Scientist: The target is a sensor histidine kinase from Culturomica, possibly just one domain of it: MHRSSYDIESRSTELINEFRIIYNEKKITFSLDIPPNTELLYVDPFYFDNCLRNLFDNAIKYSGNEPIITMACTQSEEKTSIIITDNGIGISRNNRKKVFRSFFRSAEAPVVKGHGIGLAFVRQIVKIHGGKLDLQSVPEKGSTFTITLPNKIVKS

The starting minibinder is: MSRDERVLEQVLRAGMSDLSVDEKVDRLFAIVQENGVTDPDEQEALLKILFPELYRRLMARYAAAQ

Predicted starting complex, target first:
């Protein structure tokens, strides 16, 4: 698997700049809570950029005209957690299946045209990296997407 | 695991691999054949997943040309 050093703060800052241009008519507040000296991730950078794009796009999609989107990163010796929280309407139980719907059920090619290719794509990329994707959502309280990755890569 | 999940995993693993472009294309044909992916729209979507950076750059150039 092609992996390289990945600076989550700099990559997220670039992505935020892209989203401000794309959604210039919305009043989006992005907040990064990434400690200084957060250790670099070791992931496929192009596929992981697309993971972040999809999570931010979902956060904006469910947040109306004034999204507040927070991204935090926490690290232990064993794992890194990337937590994306929005202030949206949340995802109902019925809609949770839609957000994890298979890529093939889309009429468009989401990787190229859009940021809403569904969470199946993100979940599979994270799984291939040895991690997991979790969703916590309460209607009217927003959603939290958590990527958890192991810190150790190819040690054994 | 569903066919769709299995196919998506196989294509993503190929895309993240150190295979050459030709080897990735050969791998895609094998995945498509082995899993019975006959719909051309699904085949095109898999190609875009396999080469995501190429498609991103191509769409950016088309947008600039409009």
């Amino acid at each position: 698997m092609h992996r390289s050093s990945y600076d989550i703060e700099s990559r997220s800052t670039e992505l935020i700049n892209e989203f401000r241009i794309i959604y210039n008519e919305k009043k989006i507040t992005f907040s990064l809570d990434i400690p200084p000296n957060t250790e670099l991730l070791y992931v496929d950078p192009f596929y992981f950029d697309n993971c972040l794009r999809n999570l931010f796009d979902n956060a904006i999609k469910y947040s109306g005209n004034e999204p507040i989107i927070t991204m935090a990163c926490t690290q232990s010796e064993e794992k890194t957690s990337i937590i994306i929280t929005d202030n949206g309407i949340g995802i109902s139980r019925n809609n949770r299946k839609k957000v994890f719907r298979s890529f093939f059920r889309s009429a468009e090619a989401p990787v190229v045209k859009g940021h809403g290719i569904g969470l199946a794509f993100v979940r599979q990329i994270v799984k291939i990296h040895g991690g997991k994707l979790d969703l916590q959502s309460v209607p009217e309280k927003g959603s939290t997407f958590t990527i958890t990755l192991p810190n150790k890569i190819v040690k054994s | 695991m569903s066919r769709d999940e299995r196919v998506l995993e196989q294509v993503l693993r190929a895309g993240m691999s150190d295979l050459s472009v030709d080897e990735k294309v050969d791998r895609l044909f094998a995945i498509v054949q082995e899993n019975g992916v006959t719909d051309p729209d699904e085949q095109e979507a898999l190609l875009k997943i396999l080469f995501p950076e190429l498609y991103r750059r191509l769409m950016a150039r088309y947008a600039a040309a409009q």

Colleague: The structures are all modelled, so every effect on binding is a prediction rather than a measurement.

Scientist: Binder D4, in helix 1, hydrogen-bonds to target S102 and rests against S102 and F104. Might D4E be expected to bind more poorly?

Colleague: Yes, poorer binding is expected, and the model cannot place the binder reliably. The charge is unchanged, so the extra length may be awkward here.

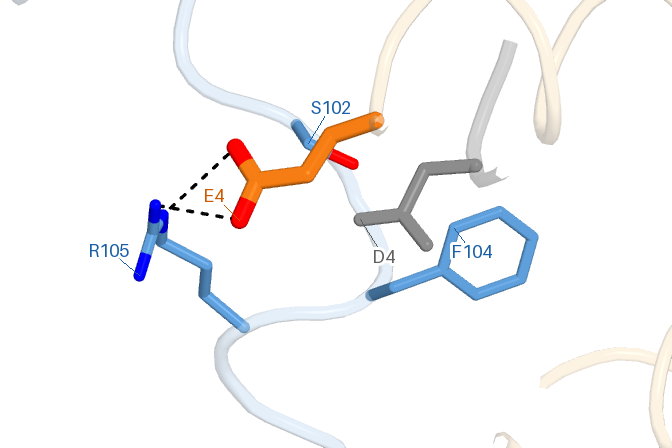
D4E beside target S102, F104 and R105, with the old side chain gray, the new one orange and target residues blue. Only one of the repeated predictions is pictured each time, with dashes for its possible hydrogen bonds; the text counts only contacts that most of the models share.

Scientist: D4A/E53D/Y55R changes that aspartate plus two binder residues in helix 4: E53, which lies against target F46, and Y55, which has no steady contact. Does predicted affinity go up or down?

Colleague: Down, with no dependable binding position. Alanine cannot make the side-chain bond to S102, but any of the three swaps could be responsible.

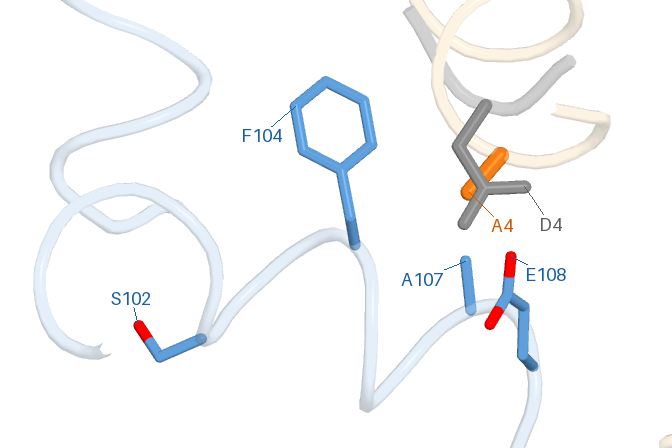
D4A with target S102, F104, A107 and E108.

Scientist: Binder E5, in helix 1, forms a salt bridge with target R123. Up, down, or flat: binding after E5W?

Colleague: Sharply down in the prediction, and the docking becomes uncertain. Tryptophan gives up the charge pairing and adds a large ring, and either could hurt.

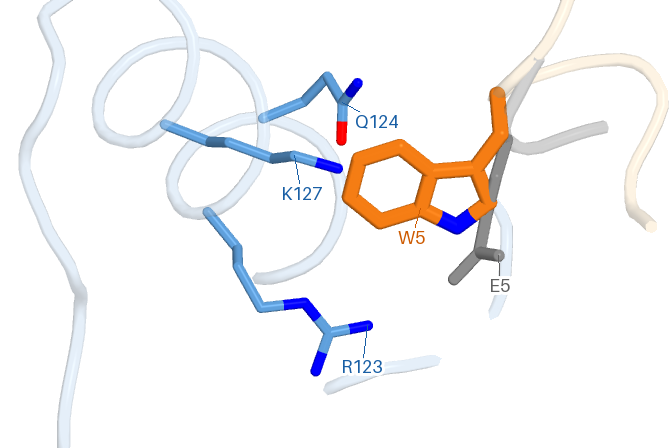
E5W laid onto the earlier design's pose, with target R123, Q124 and K127.

Scientist: Back to binder E53, against target F46. Would E53R count as affinity-maturing?

Colleague: No, predicted affinity stays flat. Arginine also lies against F46, while small contacts shift elsewhere. Charge seems to matter little here, perhaps because either side chain offers the ring a hydrocarbon stem.

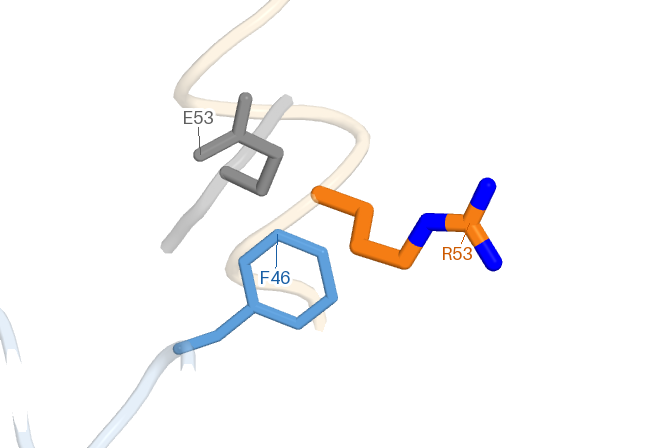
E53R beside target F46.

Scientist: Binder R3 grazes target F104, and binder S17 grazes target H2. Binder I49, in helix 3, packs against target F103 and F121 and makes a backbone hydrogen bond to Y47. Does R3D/S17G/I49L impair binding?

Colleague: Yes, predicted binding is badly impaired, and no clear complex emerges. A reversed charge, a more flexible loop and a reshaped hydrophobic side chain arrive together, so the cause stays open.

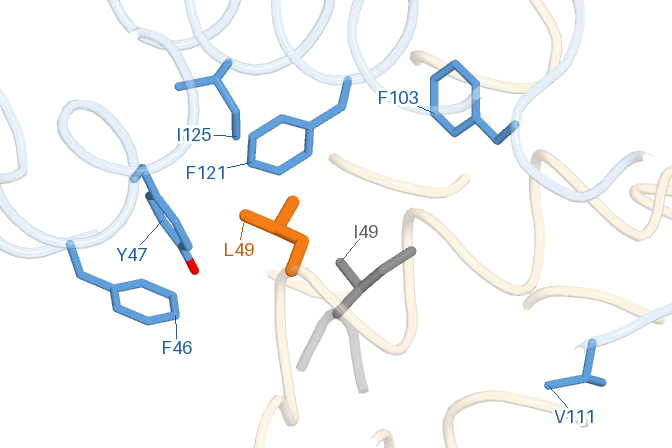
I49L among target F46, Y47, F103, V111, F121 and I125.

Scientist: Binder A45, in helix 3, touches target F103. Might A45S be expected to bind more poorly?

Colleague: No, binding should be similar. Serine only brushes F103 and F104, so a small polar group seems to add little beside these rings.

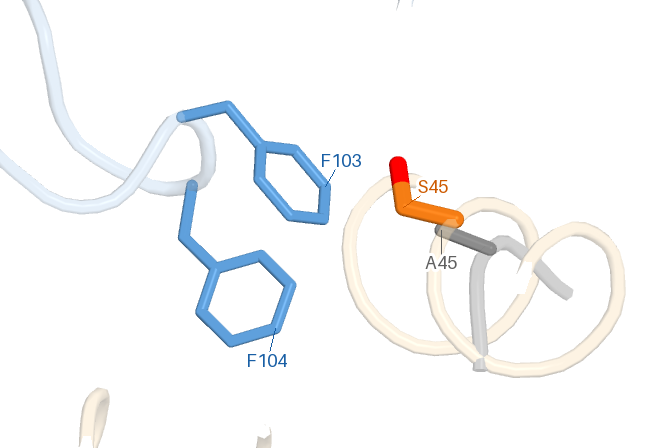
A45S near target F103 and F104.

Scientist: And A45V, replacing the same alanine? I'd welcome your opinion on which way it pushes affinity.

Colleague: Up, by the prediction, and it becomes the current lead. Valine packs against both F103 and F104, and binder L8 now reaches F103. A larger nonpolar side chain probably fills space that alanine and serine leave open.

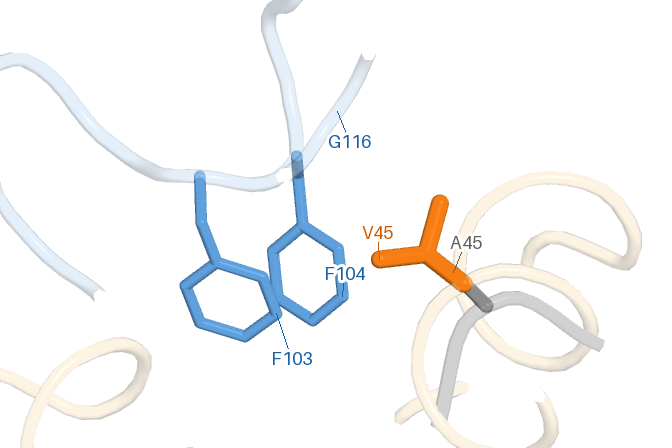
A45V with target F103, F104 and G116.

Scientist: Binder L12, in helix 1, nestles among target Y47, F121, Q124, I125 and I128. Up, down, or flat after L12F?

Colleague: Predicted binding falls steeply, with no trustworthy placement. Leucine is already closely surrounded, so a rigid ring probably doesn't fit.

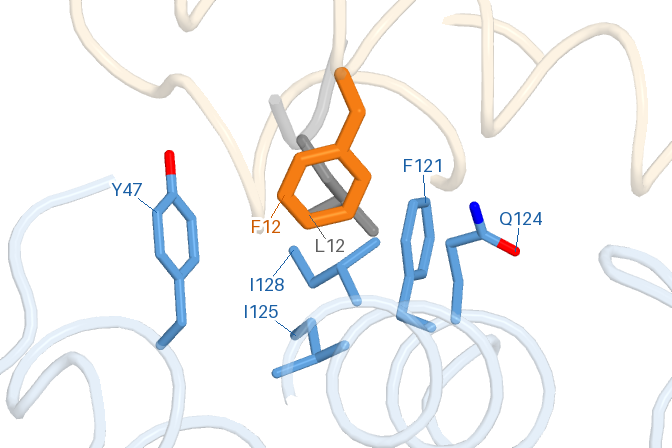
L12F among target Y47, F121, Q124, I125 and I128.

Scientist: Binder F51, in the loop before helix 4, has no consistent target contact. Would F51E be considered affinity-maturing?

Colleague: Yes, the predicted gain is large, and F51E joins A45V in the current lead. Glutamate lies against target F46 and Y47 and makes a backbone hydrogen bond to Y47, despite the like charge of target D44 nearby. Binder E9 gains a salt bridge to target K127, and binder D18 bonds to the backbone of target M1, although the D4 bond to S102 goes. Removing the ring may let the whole binder settle differently.

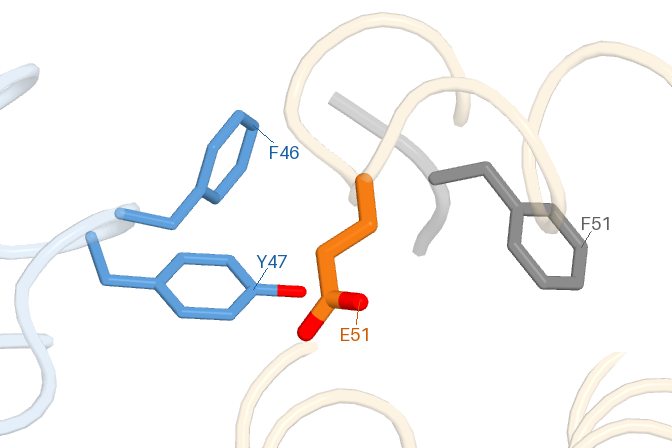
F51E beside target F46 and Y47.

Scientist: In this lead, binder D4 still rests on target S102 and F104. Does D4E impair binding now?

Colleague: No, predicted binding is left intact. Glutamate keeps only the F104 contact, and binder E9 and L12 slip off target Q124. Perhaps the swap costs less now because there is no S102 hydrogen bond to lose. The lead keeps D4.

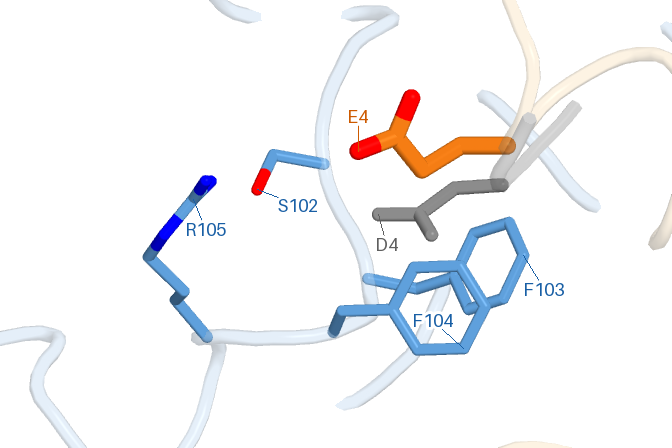
D4E with target S102, F103, F104 and R105.

Scientist: Binder L12 now touches target Y47, F121, Q124 and I125. Might L12F be expected to bind more poorly in this setting?

Colleague: Yes, much poorer binding is expected, again without a settled complex. The same result in two backgrounds suggests a real limit on shape at this site.

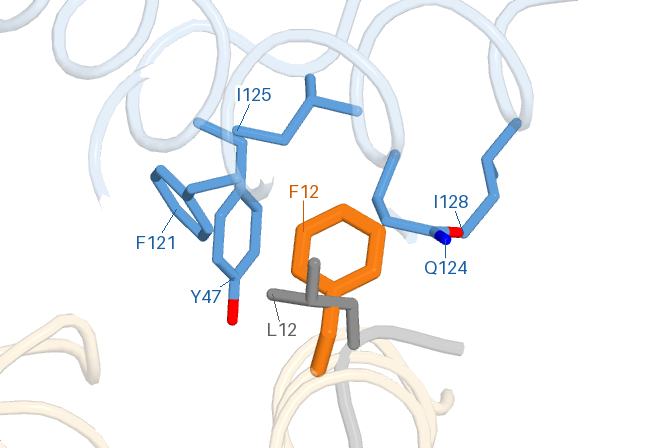
L12F surrounded by target Y47, F121, Q124, I125 and I128.

Scientist: Binder I49 currently packs against target F121. Do you expect I49Q to push affinity up or down?

Colleague: Neither direction, it seems, so the lead stands. Glutamine keeps the F121 contact, presumably through its hydrocarbon portion. Among the shifts elsewhere, binder V45 reaches target I117 and binder L12 leaves target Y47.

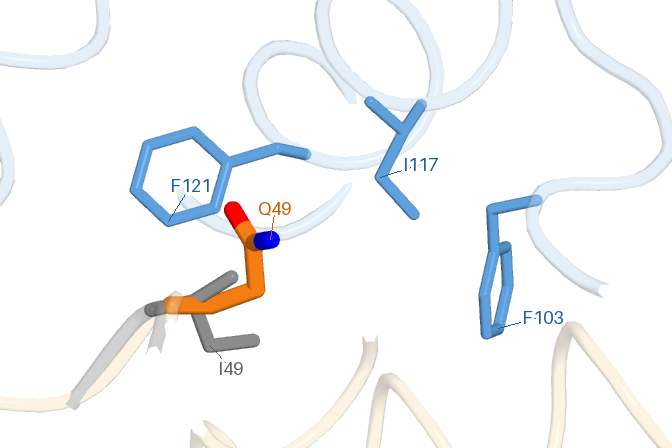
I49Q near target F103, I117 and F121.

Scientist: The binder's own M1 just skims target K127. Up, down, or flat after M1E?

Colleague: Flat, as modelled. Glutamate finds no lasting partner, probably because the chain end is too mobile to hold a salt bridge.

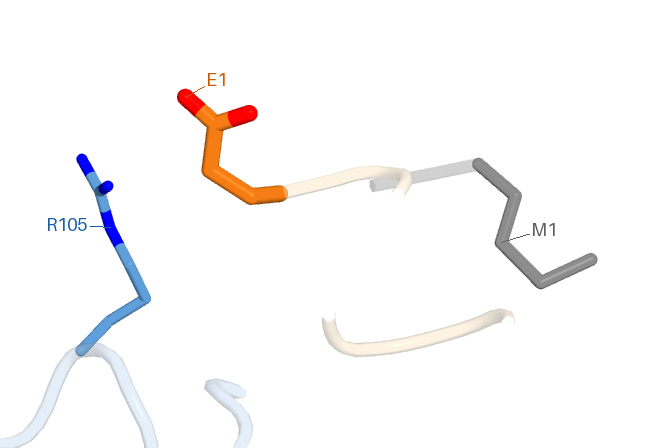
M1E with target R105, the old binder laid onto the new pose.

Scientist: D4E/E42D/I49Q changes binder D4, against target S102 and F104; binder E42 in helix 3, against F104; and binder I49, against F121. Is it affinity-maturing?

Colleague: Yes, predicted affinity improves, and all three enter the current lead. E4 packs on F103 and F104 and hydrogen-bonds to their backbone. D42 keeps F104 and bonds to the backbone of target R105 and S106, and to the S106 side chain. Q49 touches I117 and F121. The two acids appear to hold the target loop in place. D4E and I49Q were each neutral on the previous lead, but E42D is never seen alone, so the gain may need the combination.

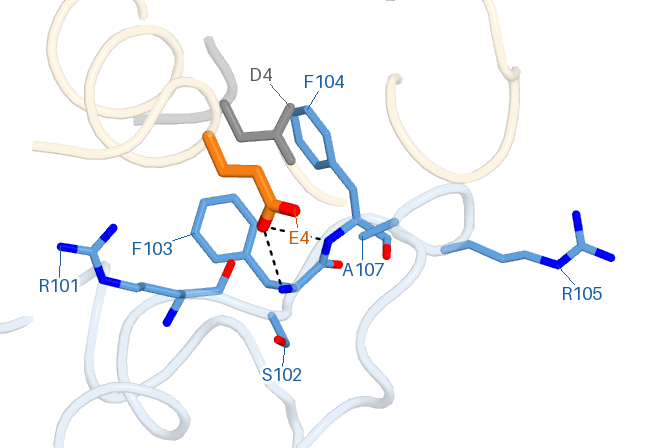
D4E alongside target R101, S102, F103, F104, R105 and A107.

Scientist: Take that binder E4, bonded to the backbone of target F103 and F104. Does E4K impair binding?

Colleague: Yes, binding is predicted to weaken. Lysine rests on S102 and F104 without those bonds, and binder D42 loses its bonds to S106. Unlike glutamate, lysine cannot accept hydrogen bonds from backbone NH groups, which may loosen the hold on the whole loop.

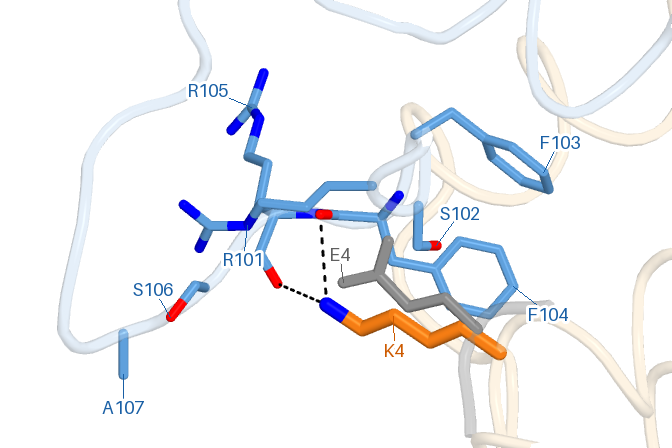
E4K alongside target R101, S102, F103, F104, R105, S106 and A107.

Scientist: Binder E51 lies against target F46 and Y47, close to D44. Might E51W be expected to bind more poorly?

Colleague: Yes, far poorer binding is expected, and the binder's position becomes unclear. Phenylalanine also fares worse than glutamate here, so bulky rings seem to suit this loop poorly, even with aromatic neighbours on the target.

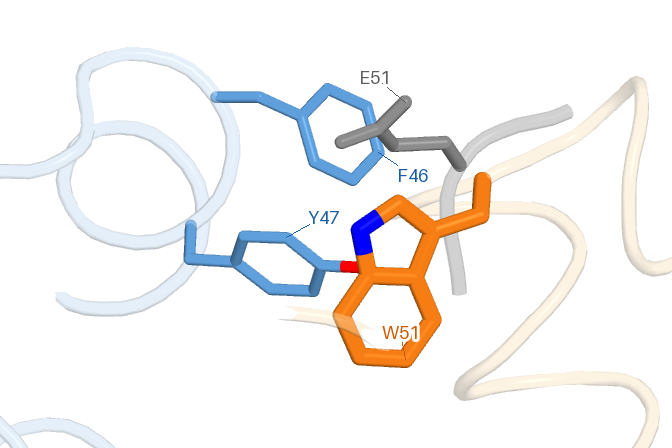
E51W laid onto the earlier design's pose, beside target F46 and Y47.

Scientist: Binder S2 has no steady contact, E4 holds the target loop, and L12 packs against target F121 and I125. What's your opinion of S2E/E4N/L12Q: affinity up or down?

Colleague: Far down in the model, with no convincing arrangement. Asparagine is shorter than glutamate and uncharged, and glutamine puts a polar group in a hydrophobic site. Both are plausible causes, but the swaps can't be separated.

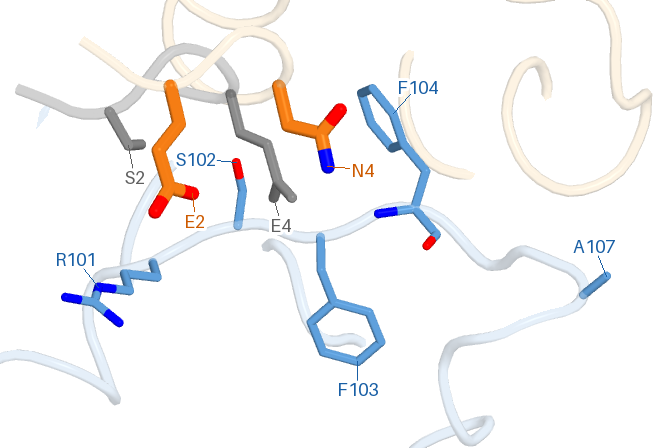
E4N and S2E with target R101, S102, F103, F104 and A107.

Scientist: E4Q/E5A/R13H changes binder E4 at the target loop, E5, which pairs with target R123, and R13, which leans on target I128. Up, down, or flat?

Colleague: Down, by a large predicted margin. Q4 keeps the backbone bond to F103 but not F104, A5 merely grazes target S102, and H13 still meets I128. The R123 salt bridge is gone, as are binder D42's bonds to S106. Losing both acids may be the problem, though no swap is isolated.

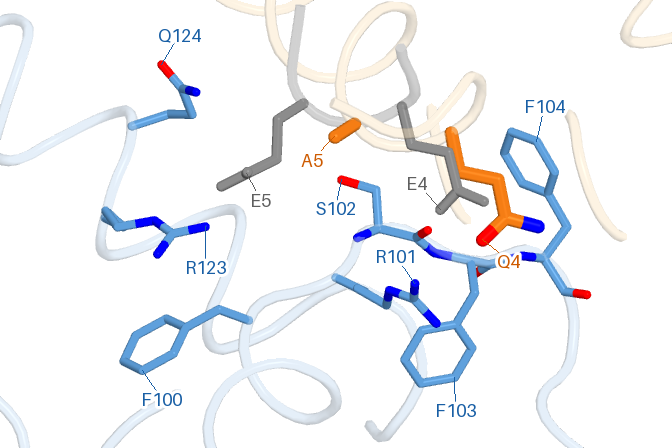
E4Q and E5A with target F100, R101, S102, F103, F104, R123 and Q124.

Scientist: Binder D39, in the loop before helix 3, forms a salt bridge with target R105. Would D39Q be affinity-maturing?

Colleague: No, it erodes predicted affinity severely, and the model finds no firm placement. Neutral glutamine cannot replace the ion pair. Aspartate just before a helix often stabilizes its start, so the binder's own shape might suffer too.

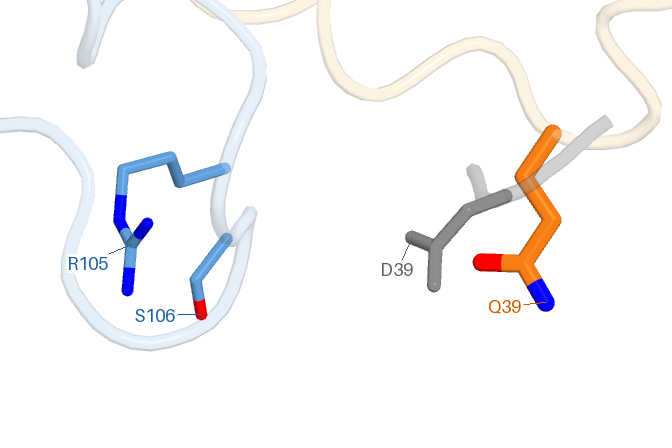
D39Q near target R105 and S106.

Scientist: Which design comes out best overall?

Colleague: The one carrying D4E/E42D/A45V/I49Q/F51E, which is predicted to bind far better than the start, with a confidently modelled interface. Its sequence is: MSREERVLEQVLRAGMSDLSVDEKVDRLFAIVQENGVTDPDDQEVLLKQLEPELYRRLMARYAAAQ

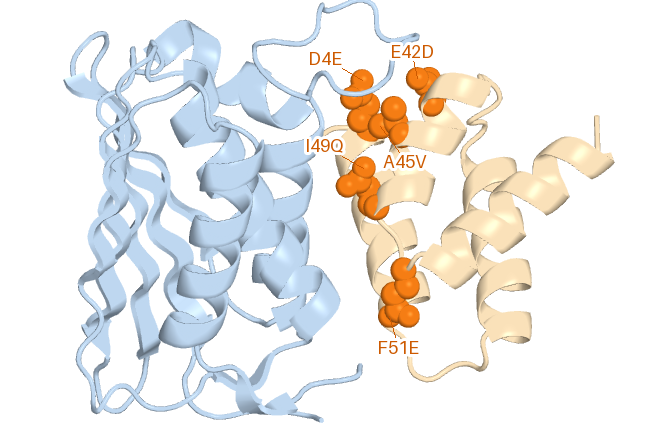
The final complex, with the target pale blue, the binder pale orange and side chains that differ from the start as orange spheres.

Scientist: So what does this target want from a binder?

Colleague: The predictions favor a closely fitted hydrophobic centre bordered by acids. Binder L8, L12, M16, V45 and L46 cover target F103, F104 and the helical surface from I117 to I128. Position 12 prefers leucine to phenylalanine, position 45 prefers valine to alanine or serine, and position 49 tolerates glutamine.

Around that centre, they favor binder E4 and D42 together, bonding to the target loop from F103 to S106, with D39 paired to target R105 and E5 to target R123. Glutamate at binder position 51, against target F46 and Y47, gives the largest single predicted gain. Binder positions 1 and 53 tolerate the charge changes tried. Avoid aromatic rings at binder positions 5, 12 and 51, lysine at 4, and removing the acids that face the target's arginines.